# Replacements in a minibinder against a class I SAM-dependent methyltransferase

The target was a class I SAM-dependent methyltransferase.

Target sequence: MSAHPPSSIERESAERHGQQHACACVEPQPPGWRQRLAQWRREQLLRNALNEAGEPGLVLDVACGVGRYWPVLGEHGNRVILAADPSPDTLKHARTHHSTSLLTRIRTLQSSAFSIGLSANAVDCIVCSTLFQHLACAEHRMALLQEFQRVSRDTLIVVVRLAGRCNWVAGLATQAPGVGKNQLEAEFKAAGFKILMHQDVLPGIAATRVYVLRKLSQD

Starting binder sequence: SKAVKRWLRNIGGKPTKEHVDEKRQLIHIMKQFRDLAKKHGVLSKEEIEDLKRPIREVDEALEMMERML

Folding the sequences together gives this model.
């Protein structure tokens, strides 16, 4: 923390570039290499997931927050990106974090993920990178999957946290309980999806997994 | 080592081929990240040094599991 009452720009810059507090023990700060490893890996897995989904042309980033993954989605020049979040303030804030060039590719939509303001089969693929992994209740997960099944015509990319992963490498472990793998995969099938692939963010230790799902034929 | 023994205890017994494959993937991912972080200056020298211990621990665990397989 700066000893001066700096402008918001100076304060944000100092916080981003990190400066250990001189005499105090380290305040909680984003872990350096751990956060960067996890973010780099999640971006890699999103690229892989989009490729497995057939490089969808119209993608909905649901519960997009600050648009953390918009740069990855925008790597394909012909992709149309819809970005939904229930908070208009969050959407406004997100637009301040990205280049003007990228923002011309993004169309924002104020919408709940549980009741998306789009018609059935409106998009090729839904990406849900944050919200789904925080849902502990099976009823809420199923409600979300049913809405995603309605709105997507083809694929769904979801990030989940699985229970039962070992915590054995110092500094890389997560503690959050997750959803049982068998239960979650049964929920996907019950909601009308098949699993095309999955990849773990940190195999064998972190509980976070990316699933690529395809909407089942109604025949 | 104590870290390896604790880890084997956490998987609940003798390692499987899946556990070995997961550790191979993990060590590959961590080394790839280290090399890219060095190349592009994403991590400080201190942070790269801090990666050495977790990489070594995964490597040692993989070697032990392969012998037990």
């Amino acid at each position: 923390m700066s000893a001066h009452p700096p402008s918001s720009i100076e304060r944000e810059s100092a916080e981003r570039h990190g400066q250990q507090h001189a005499c105090a023990c380290v305040e909680p700060q984003p872990p350096g290499w751990r956060q960067r490893l996890a973010q780099w890996r999640r971006e890699q897995l999103l690229r892989n997931a989009l490729n497995e989904a057939g490089e969808p042309g119209l993608v909905l980033d649901v519960a997009c927050g600050v648009g953390r993954y918009w740069p990855v989605l925008g790597e394909h020049g012909n992709r149309v990106i819809l970005a939904a979040d229930p908070s208009p303030d969050t959407l406004k804030h997100a637009r301040t974090h990205h280049s003007t060039s990228l923002l011309t590719r993004i169309r924002t939509l104020q919408s709940s993920a549980f009741s998306i303001g789009l018609s059935a089969n409106a998009v090729d693929c839904i990406v849900c990178s944050t919200l789904f992994q925080h849902l502990a209740c099976a009823e809420h997960r199923m409600a979300l999957l049913q809405e995603f099944q309605r709105v997507s015509r083809d694929t769904l990319i979801v990030v989940v946290r699985l229970a039962g992963r070992c915590n054995w490498v110092a500094g890389l472990a997560t503690q959050a309980p997750g959803v049982g793998k068998n239960q979650l995969e049964a929920e996907f099938k019950a909601a009308g999806f098949k699993i095309l692939m999955h990849q773990d963010v940190l195999p064998g230790i972190a509980a976070t997994r990316v699933y690529v799902l395809r909407k089942l034929s109604q025949d | 080592s104590k870290a390896v023994k604790r880890w084997l205890r956490n998987i609940g017994g003798k390692p499987t081929k899946e556990h070995v494959d997961e550790k191979r993937q993990l060590i590959h991912i961590m080394k790839q990240f280290r090399d890219l972080a060095k190349k592009h200056g994403v991590l400080s020298k201190e942070e790269i040094e801090d990666l050495k211990r977790p990489i070594r621990e995964v490597d040692e665990a993989l070697e032990m599991m392969e012998r037990m397989l």

All structures and effects on binding were computed rather than measured, with each outcome reflecting a model's judgment of the predicted interface.

## Trial 1: Trp7Ile/Ile29Phe

In the starting binder, Trp7 of helix 1 had no consistent contact with the target, while Ile29 of helix 2 rested against target Arg41 and Pro203. Replacing both was predicted to destabilize the complex severely. The model could not place the variant reliably, so there were no new contacts to interpret. Phenylalanine may have been too bulky at position 29, but its effect was not isolated. The starting design remained the running best.

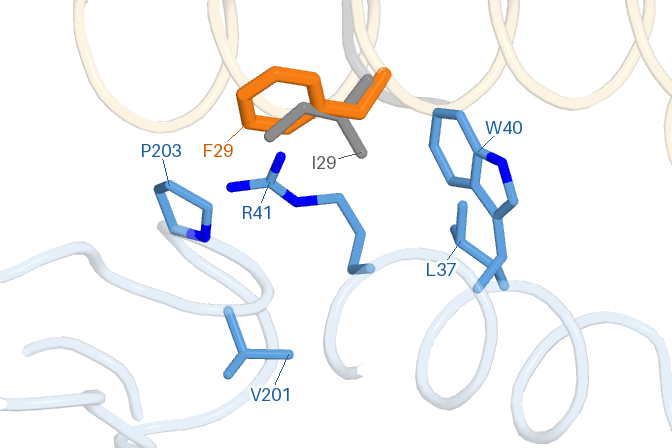
Ile29Phe, with the old side chain in gray, the new one in orange, and target residues including Trp40, Arg41 and Pro203 in blue. Here and below, any dashes link polar atoms that lie close in one sampled model; the text follows the consensus of the predictions, so the two can differ.

## Trial 2: Glu22Tyr

Binder Glu22, in helix 2, formed a salt bridge with target Arg165, touched Pro203 and Gly204, and lay near the like-charged Asp200. With tyrosine there, the design was far less likely to bind, by the model, and was set aside. No dependable binding arrangement emerged. Exchanging a charge pair for a large ring may have been more than this interface could absorb.

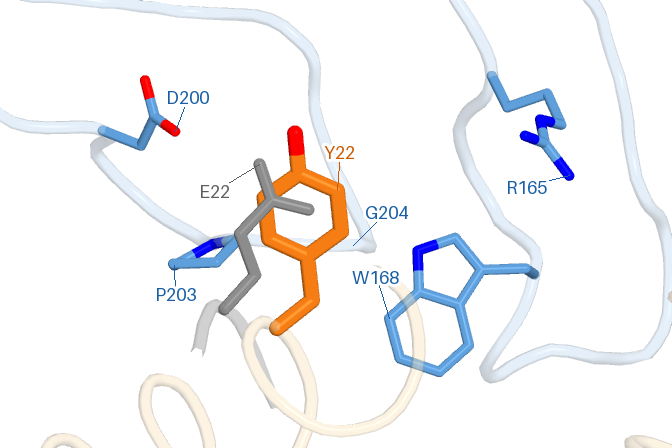
Glu22Tyr beside target Arg165, Trp168, Asp200, Pro203 and Gly204.

## Trial 3: Trp7Pro/Asn10Val

Both replacements fell in binder helix 1, where Trp7 had no regular target partner and Asn10 only grazed target Trp168. The predicted effect was strongly negative, and neither was kept. The binder's placement became uncertain, which the sparse original contacts did not explain. Proline lacks the backbone NH that helices use for hydrogen bonding, so damage to helix 1 was one possible cause.

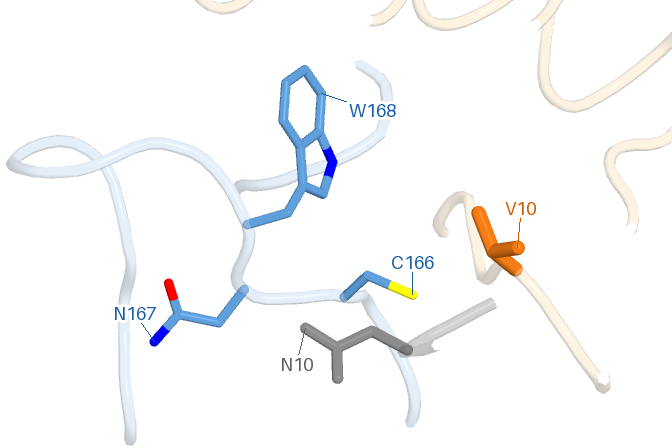
Asn10Val, overlaid on the earlier design's pose, near target Cys166, Asn167 and Trp168.

## Trial 4: Ile29Trp

This trial changed only binder Ile29, the neighbor of target Arg41 and Pro203. Tryptophan was predicted to diminish binding sharply, leaving the running best unchanged. The model found no convincing way to seat the variant, suggesting that the space filled by isoleucine accommodated a double ring poorly.

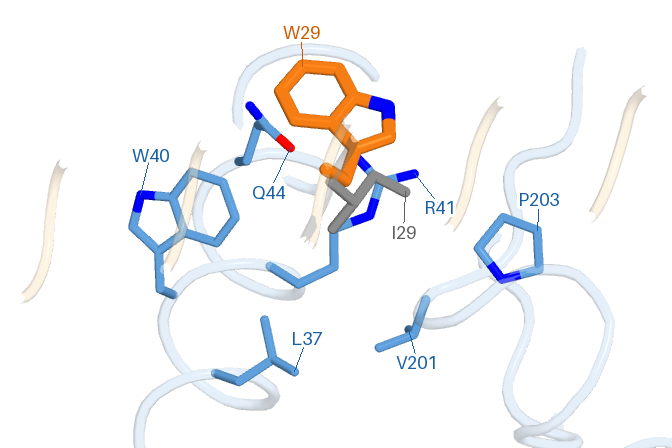
Ile29Trp, overlaid on the earlier design's pose, among target residues including Leu37, Trp40, Arg41 and Pro203.

## Trial 5: Phe33Ile/Val42Asp

Phe33 of binder helix 2 lay across target Arg36, Leu37 and Trp40, and Val42, in the following binder loop, made a backbone hydrogen bond to target Arg36. The variant was expected to be a weaker binder and was dropped.

Ile33 met target Leu37 and Arg41, while Asp42 held no lasting contact. The binder shifted: its His40 reached target Trp40, but its Glu22, Gln32 and Leu43 lost their respective interactions with target Arg165, Trp40 and Arg36. Either the missing ring or the altered loop could have unsettled the fit.

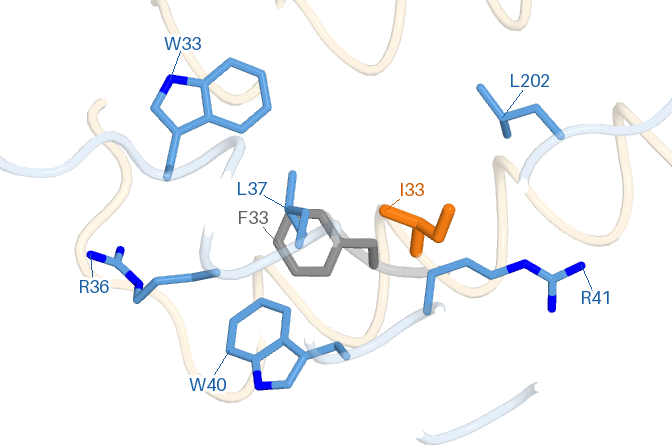
Phe33Ile with target residues including Arg36, Leu37, Trp40 and Arg41.

## Trial 6: Glu47Asp/Leu51Asp

In binder helix 3, Glu47 formed a salt bridge with target Arg36, and Leu51 leaned on target Trp33. The paired aspartates were predicted to destabilize the complex greatly and were not retained. The modelled arrangement was too uncertain to read. Putting a charge where leucine had covered an aromatic ring was a plausible cost, though the shorter reach of Asp47 could also have mattered.

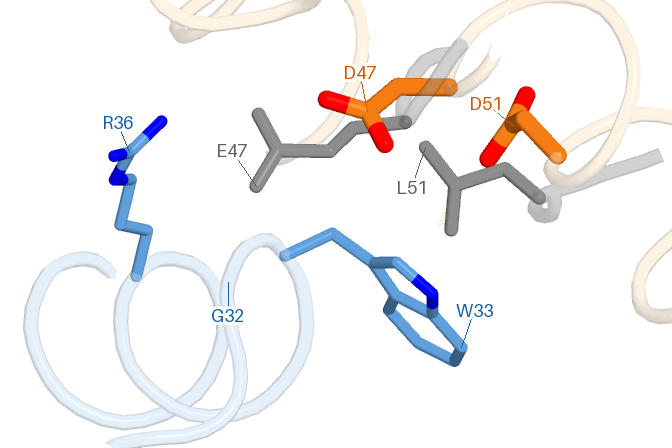
Glu47Asp/Leu51Asp, overlaid on the earlier design's pose, beside target Gly32, Trp33 and Arg36.

## Trial 7: Pro54Val

Binder Pro54 sat within helix 3, against target Trp33. Valine was predicted to boost binding substantially, and this variant became the running best.

Val54 still touched target Trp33. Nearby, binder Asp50 gained a hydrogen bond to that tryptophan and a salt bridge with target Arg34. Binder Arg53 also approached the like-charged Arg34, and binder Glu47 lost its bridge to target Arg36. Removing a proline probably allowed a more regular helix that fitted better around Trp33.

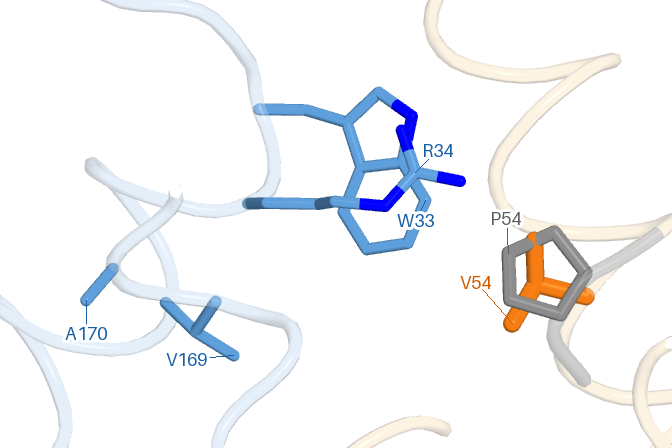
Pro54Val with target Trp33, Arg34, Val169 and Ala170.

## Trial 8: Leu36Phe/Val58Tyr

Leu36 of binder helix 2 contacted target Trp40, whereas Val58 of helix 3 had no persistent target partner. The predicted effect of the pair was positive, and both joined Pro54Val in the running best.

Phe36 stayed against target Trp40, and Tyr58 made no consistent contact at this stage. Target Arg34 lost both its bridge to binder Asp50 and its proximity to binder Arg53. Ring-to-ring packing at Trp40 was a reasonable explanation, but the replacements were not tested separately.

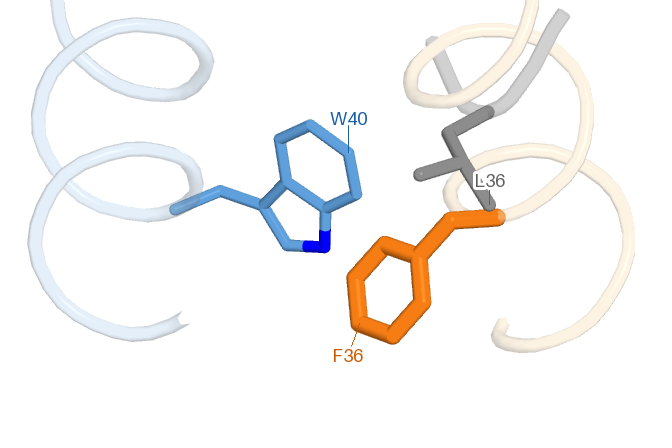
Leu36Phe beside target Trp40.

## Trial 9: Gln25Trp/Phe36Val

Along binder helix 2, Gln25 touched target Pro203 and Phe36 covered target Trp40. Together, the replacements were predicted to diminish binding, so the running best stood. Trp25 kept the Pro203 contact, but Val36 scarcely reached Trp40. This fitted a preference for a larger side chain at position 36, without excluding a cost from Trp25.

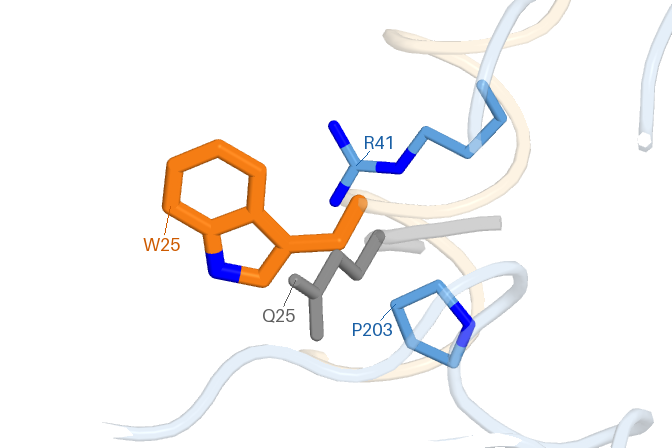
Gln25Trp near target Arg41 and Pro203.

## Trial 10: Leu43Ile/Leu51Met

The binder's loop residue Leu43 and helix 3 residue Leu51 both bordered target Trp33. The predicted effect was roughly neutral, and the pair was not adopted. Met51 maintained the packing, while Ile43 only brushed target Trp33 and Arg36. Binder Glu47 came against Trp33, perhaps compensating, and binder Glu22 lost its salt bridge with target Arg165.

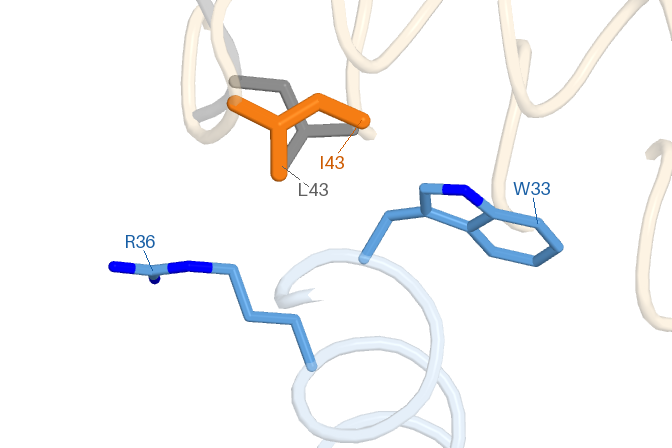
Leu43Ile with target Trp33 and Arg36.

## Trial 11: Glu22His

In the running best, binder Glu22 paired with target Arg165 and lay against Gly204. The histidine variant was about as likely to bind, by the model, and glutamate stayed. His22 rested on target Pro203 without the salt bridge, which therefore appeared dispensable here. The contrast with tyrosine in trial 2 might have reflected histidine's smaller ring or better support from the rest of this interface.

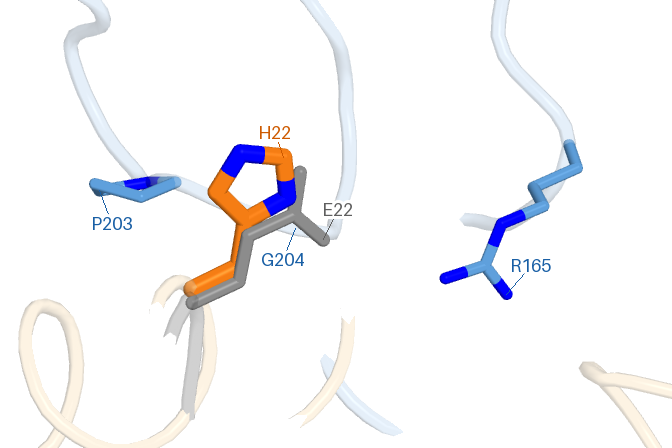
Glu22His near target Arg165, Pro203 and Gly204.

## Trial 12: Ile29Trp

Binder Ile29, still against target Arg41 and Pro203, was again replaced by tryptophan, now in the design carrying Leu36Phe/Pro54Val/Val58Tyr. The result was expected to be a weaker binder and was discarded.

Trp29 touched the same target residues, but binder Glu22 and Gln25 lost their packing against target Gly204 and Pro203, respectively. The large ring may have propped this part of helix 2 away from the target loop, consistent with the earlier aromatic replacements at position 29.

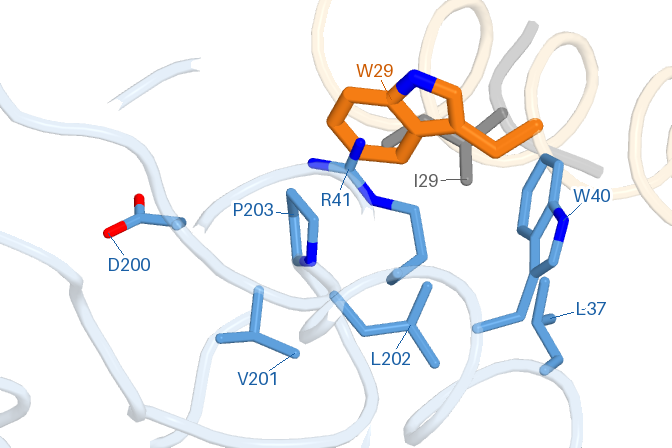
Ile29Trp among target residues including Leu37, Trp40, Arg41 and Pro203.

## Trial 13: Trp7Phe/Lys23Leu

Binder Trp7 still lacked a stable target contact, and Lys23 of helix 2 only skimmed target Gly204 and Ile205. The pair was predicted to stabilize the complex, and both replacements entered the running best.

Phe7 settled against target Trp168 and Val169, and Leu23 also met Trp168. Binder Ile11 and His19 gathered around the same tryptophan, and binder Glu22 gained a hydrogen bond to it. Helices 1 and 2 seemed to have formed a largely nonpolar pocket for this loop residue, although neither replacement could be credited alone.

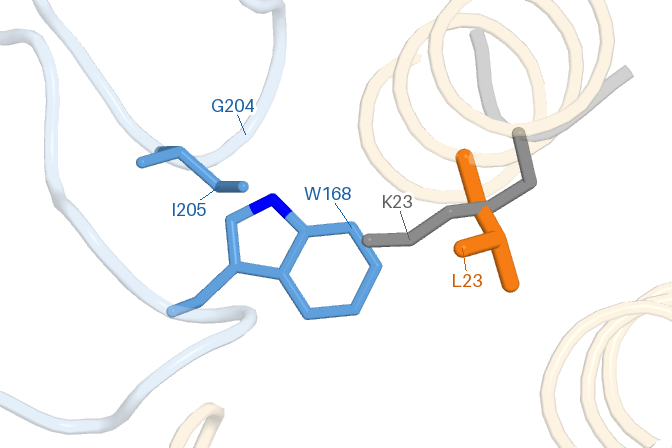
Lys23Leu with target Trp168, Gly204 and Ile205.

## Trial 14: Leu51Val

Binder Leu51, lying against target Trp33, was shortened to valine. Predicted binding was essentially unchanged, and the running best kept leucine. Val51 still reached Trp33, suggesting that nonpolar character mattered more here than exact length.

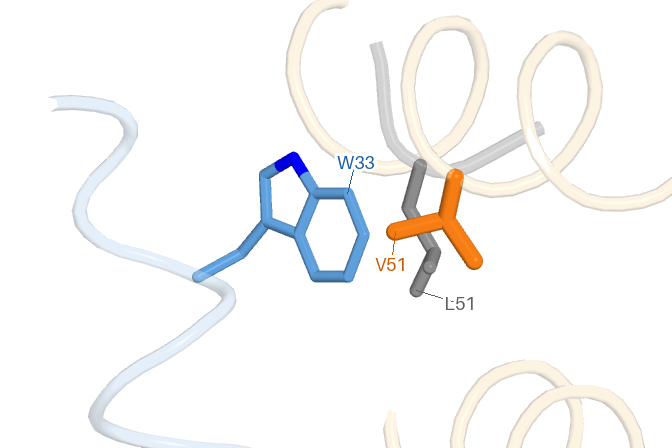
Leu51Val beside target Trp33.

## Trial 15: Leu23Ala/Leu51Ile

Binder Leu23 and Leu51 contacted target Trp168 and Trp33, respectively. The variant was expected to be a comparable binder and was not carried forward. Ala23 and Ile51 each retained the same partner. A large side chain at position 23 thus seemed unnecessary, and the gain in trial 13 may have owed more to Phe7 or to the removal of lysine.

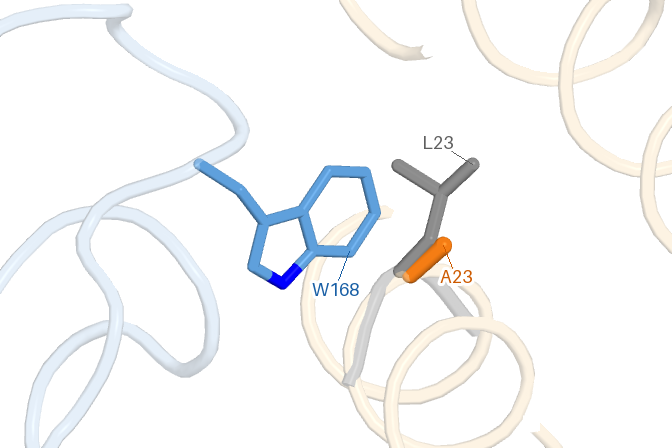
Leu23Ala beside target Trp168.

## Trial 16: Gln32Thr

Gln32 of binder helix 2 lay against target Trp40 and hydrogen-bonded to target Gln44. Threonine was predicted to leave the stability of the complex about the same, so glutamine remained. Thr32 preserved the packing without the hydrogen bond, which probably contributed little, as is common where water can supply alternative partners.

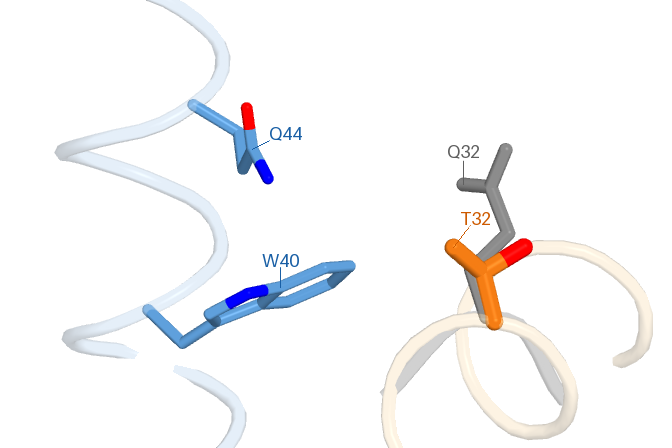
Gln32Thr with target Trp40 and Gln44.

## The final design and the target's preferences

The overall best was the design from trial 13, carrying Trp7Phe/Lys23Leu/Leu36Phe/Pro54Val/Val58Tyr. It was expected to be a far stronger binder than the starting design, and its interface was modelled with confidence. In this structure, binder Tyr58 also reached target Val169.

Final binder sequence: SKAVKRFLRNIGGKPTKEHVDELRQLIHIMKQFRDFAKKHGVLSKEEIEDLKRVIREYDEALEMMERML

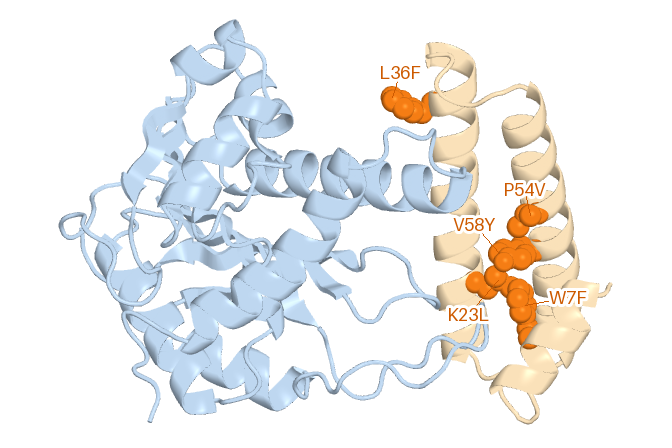
The whole final complex, with the target in pale blue, the binder in pale orange and the side chains that differ from the start as orange spheres.

The predictions favored a binder that covered target Trp33, Trp40 and Trp168 with nonpolar side chains. Around Trp33, the clearest preference was for valine over proline at binder position 54, supported by Leu43 and a hydrogen bond from Asp50. Binder position 51 accepted leucine or valine and, in paired replacements, isoleucine or methionine. Target Trp40 was best served in designs with phenylalanine at binder positions 33 and 36. For target Trp168, the favored setting was binder Phe7, Ile11 and His19, with leucine or alanine at position 23. Against target Arg41 and Pro203, binder position 29 fared best with the moderate bulk of isoleucine.

The predictions argued against large rings at binder position 29 and, in the starting design, tyrosine at 22. With less certainty, because the replacements came in pairs, they also disfavored proline at 7, smaller side chains at 33 and 36, and aspartate at 42 or 51. Individual polar links to target Arg165 and Gln44 could be lost at little predicted cost, so the model appeared to favor intact helices and well-fitted nonpolar packing above either bond.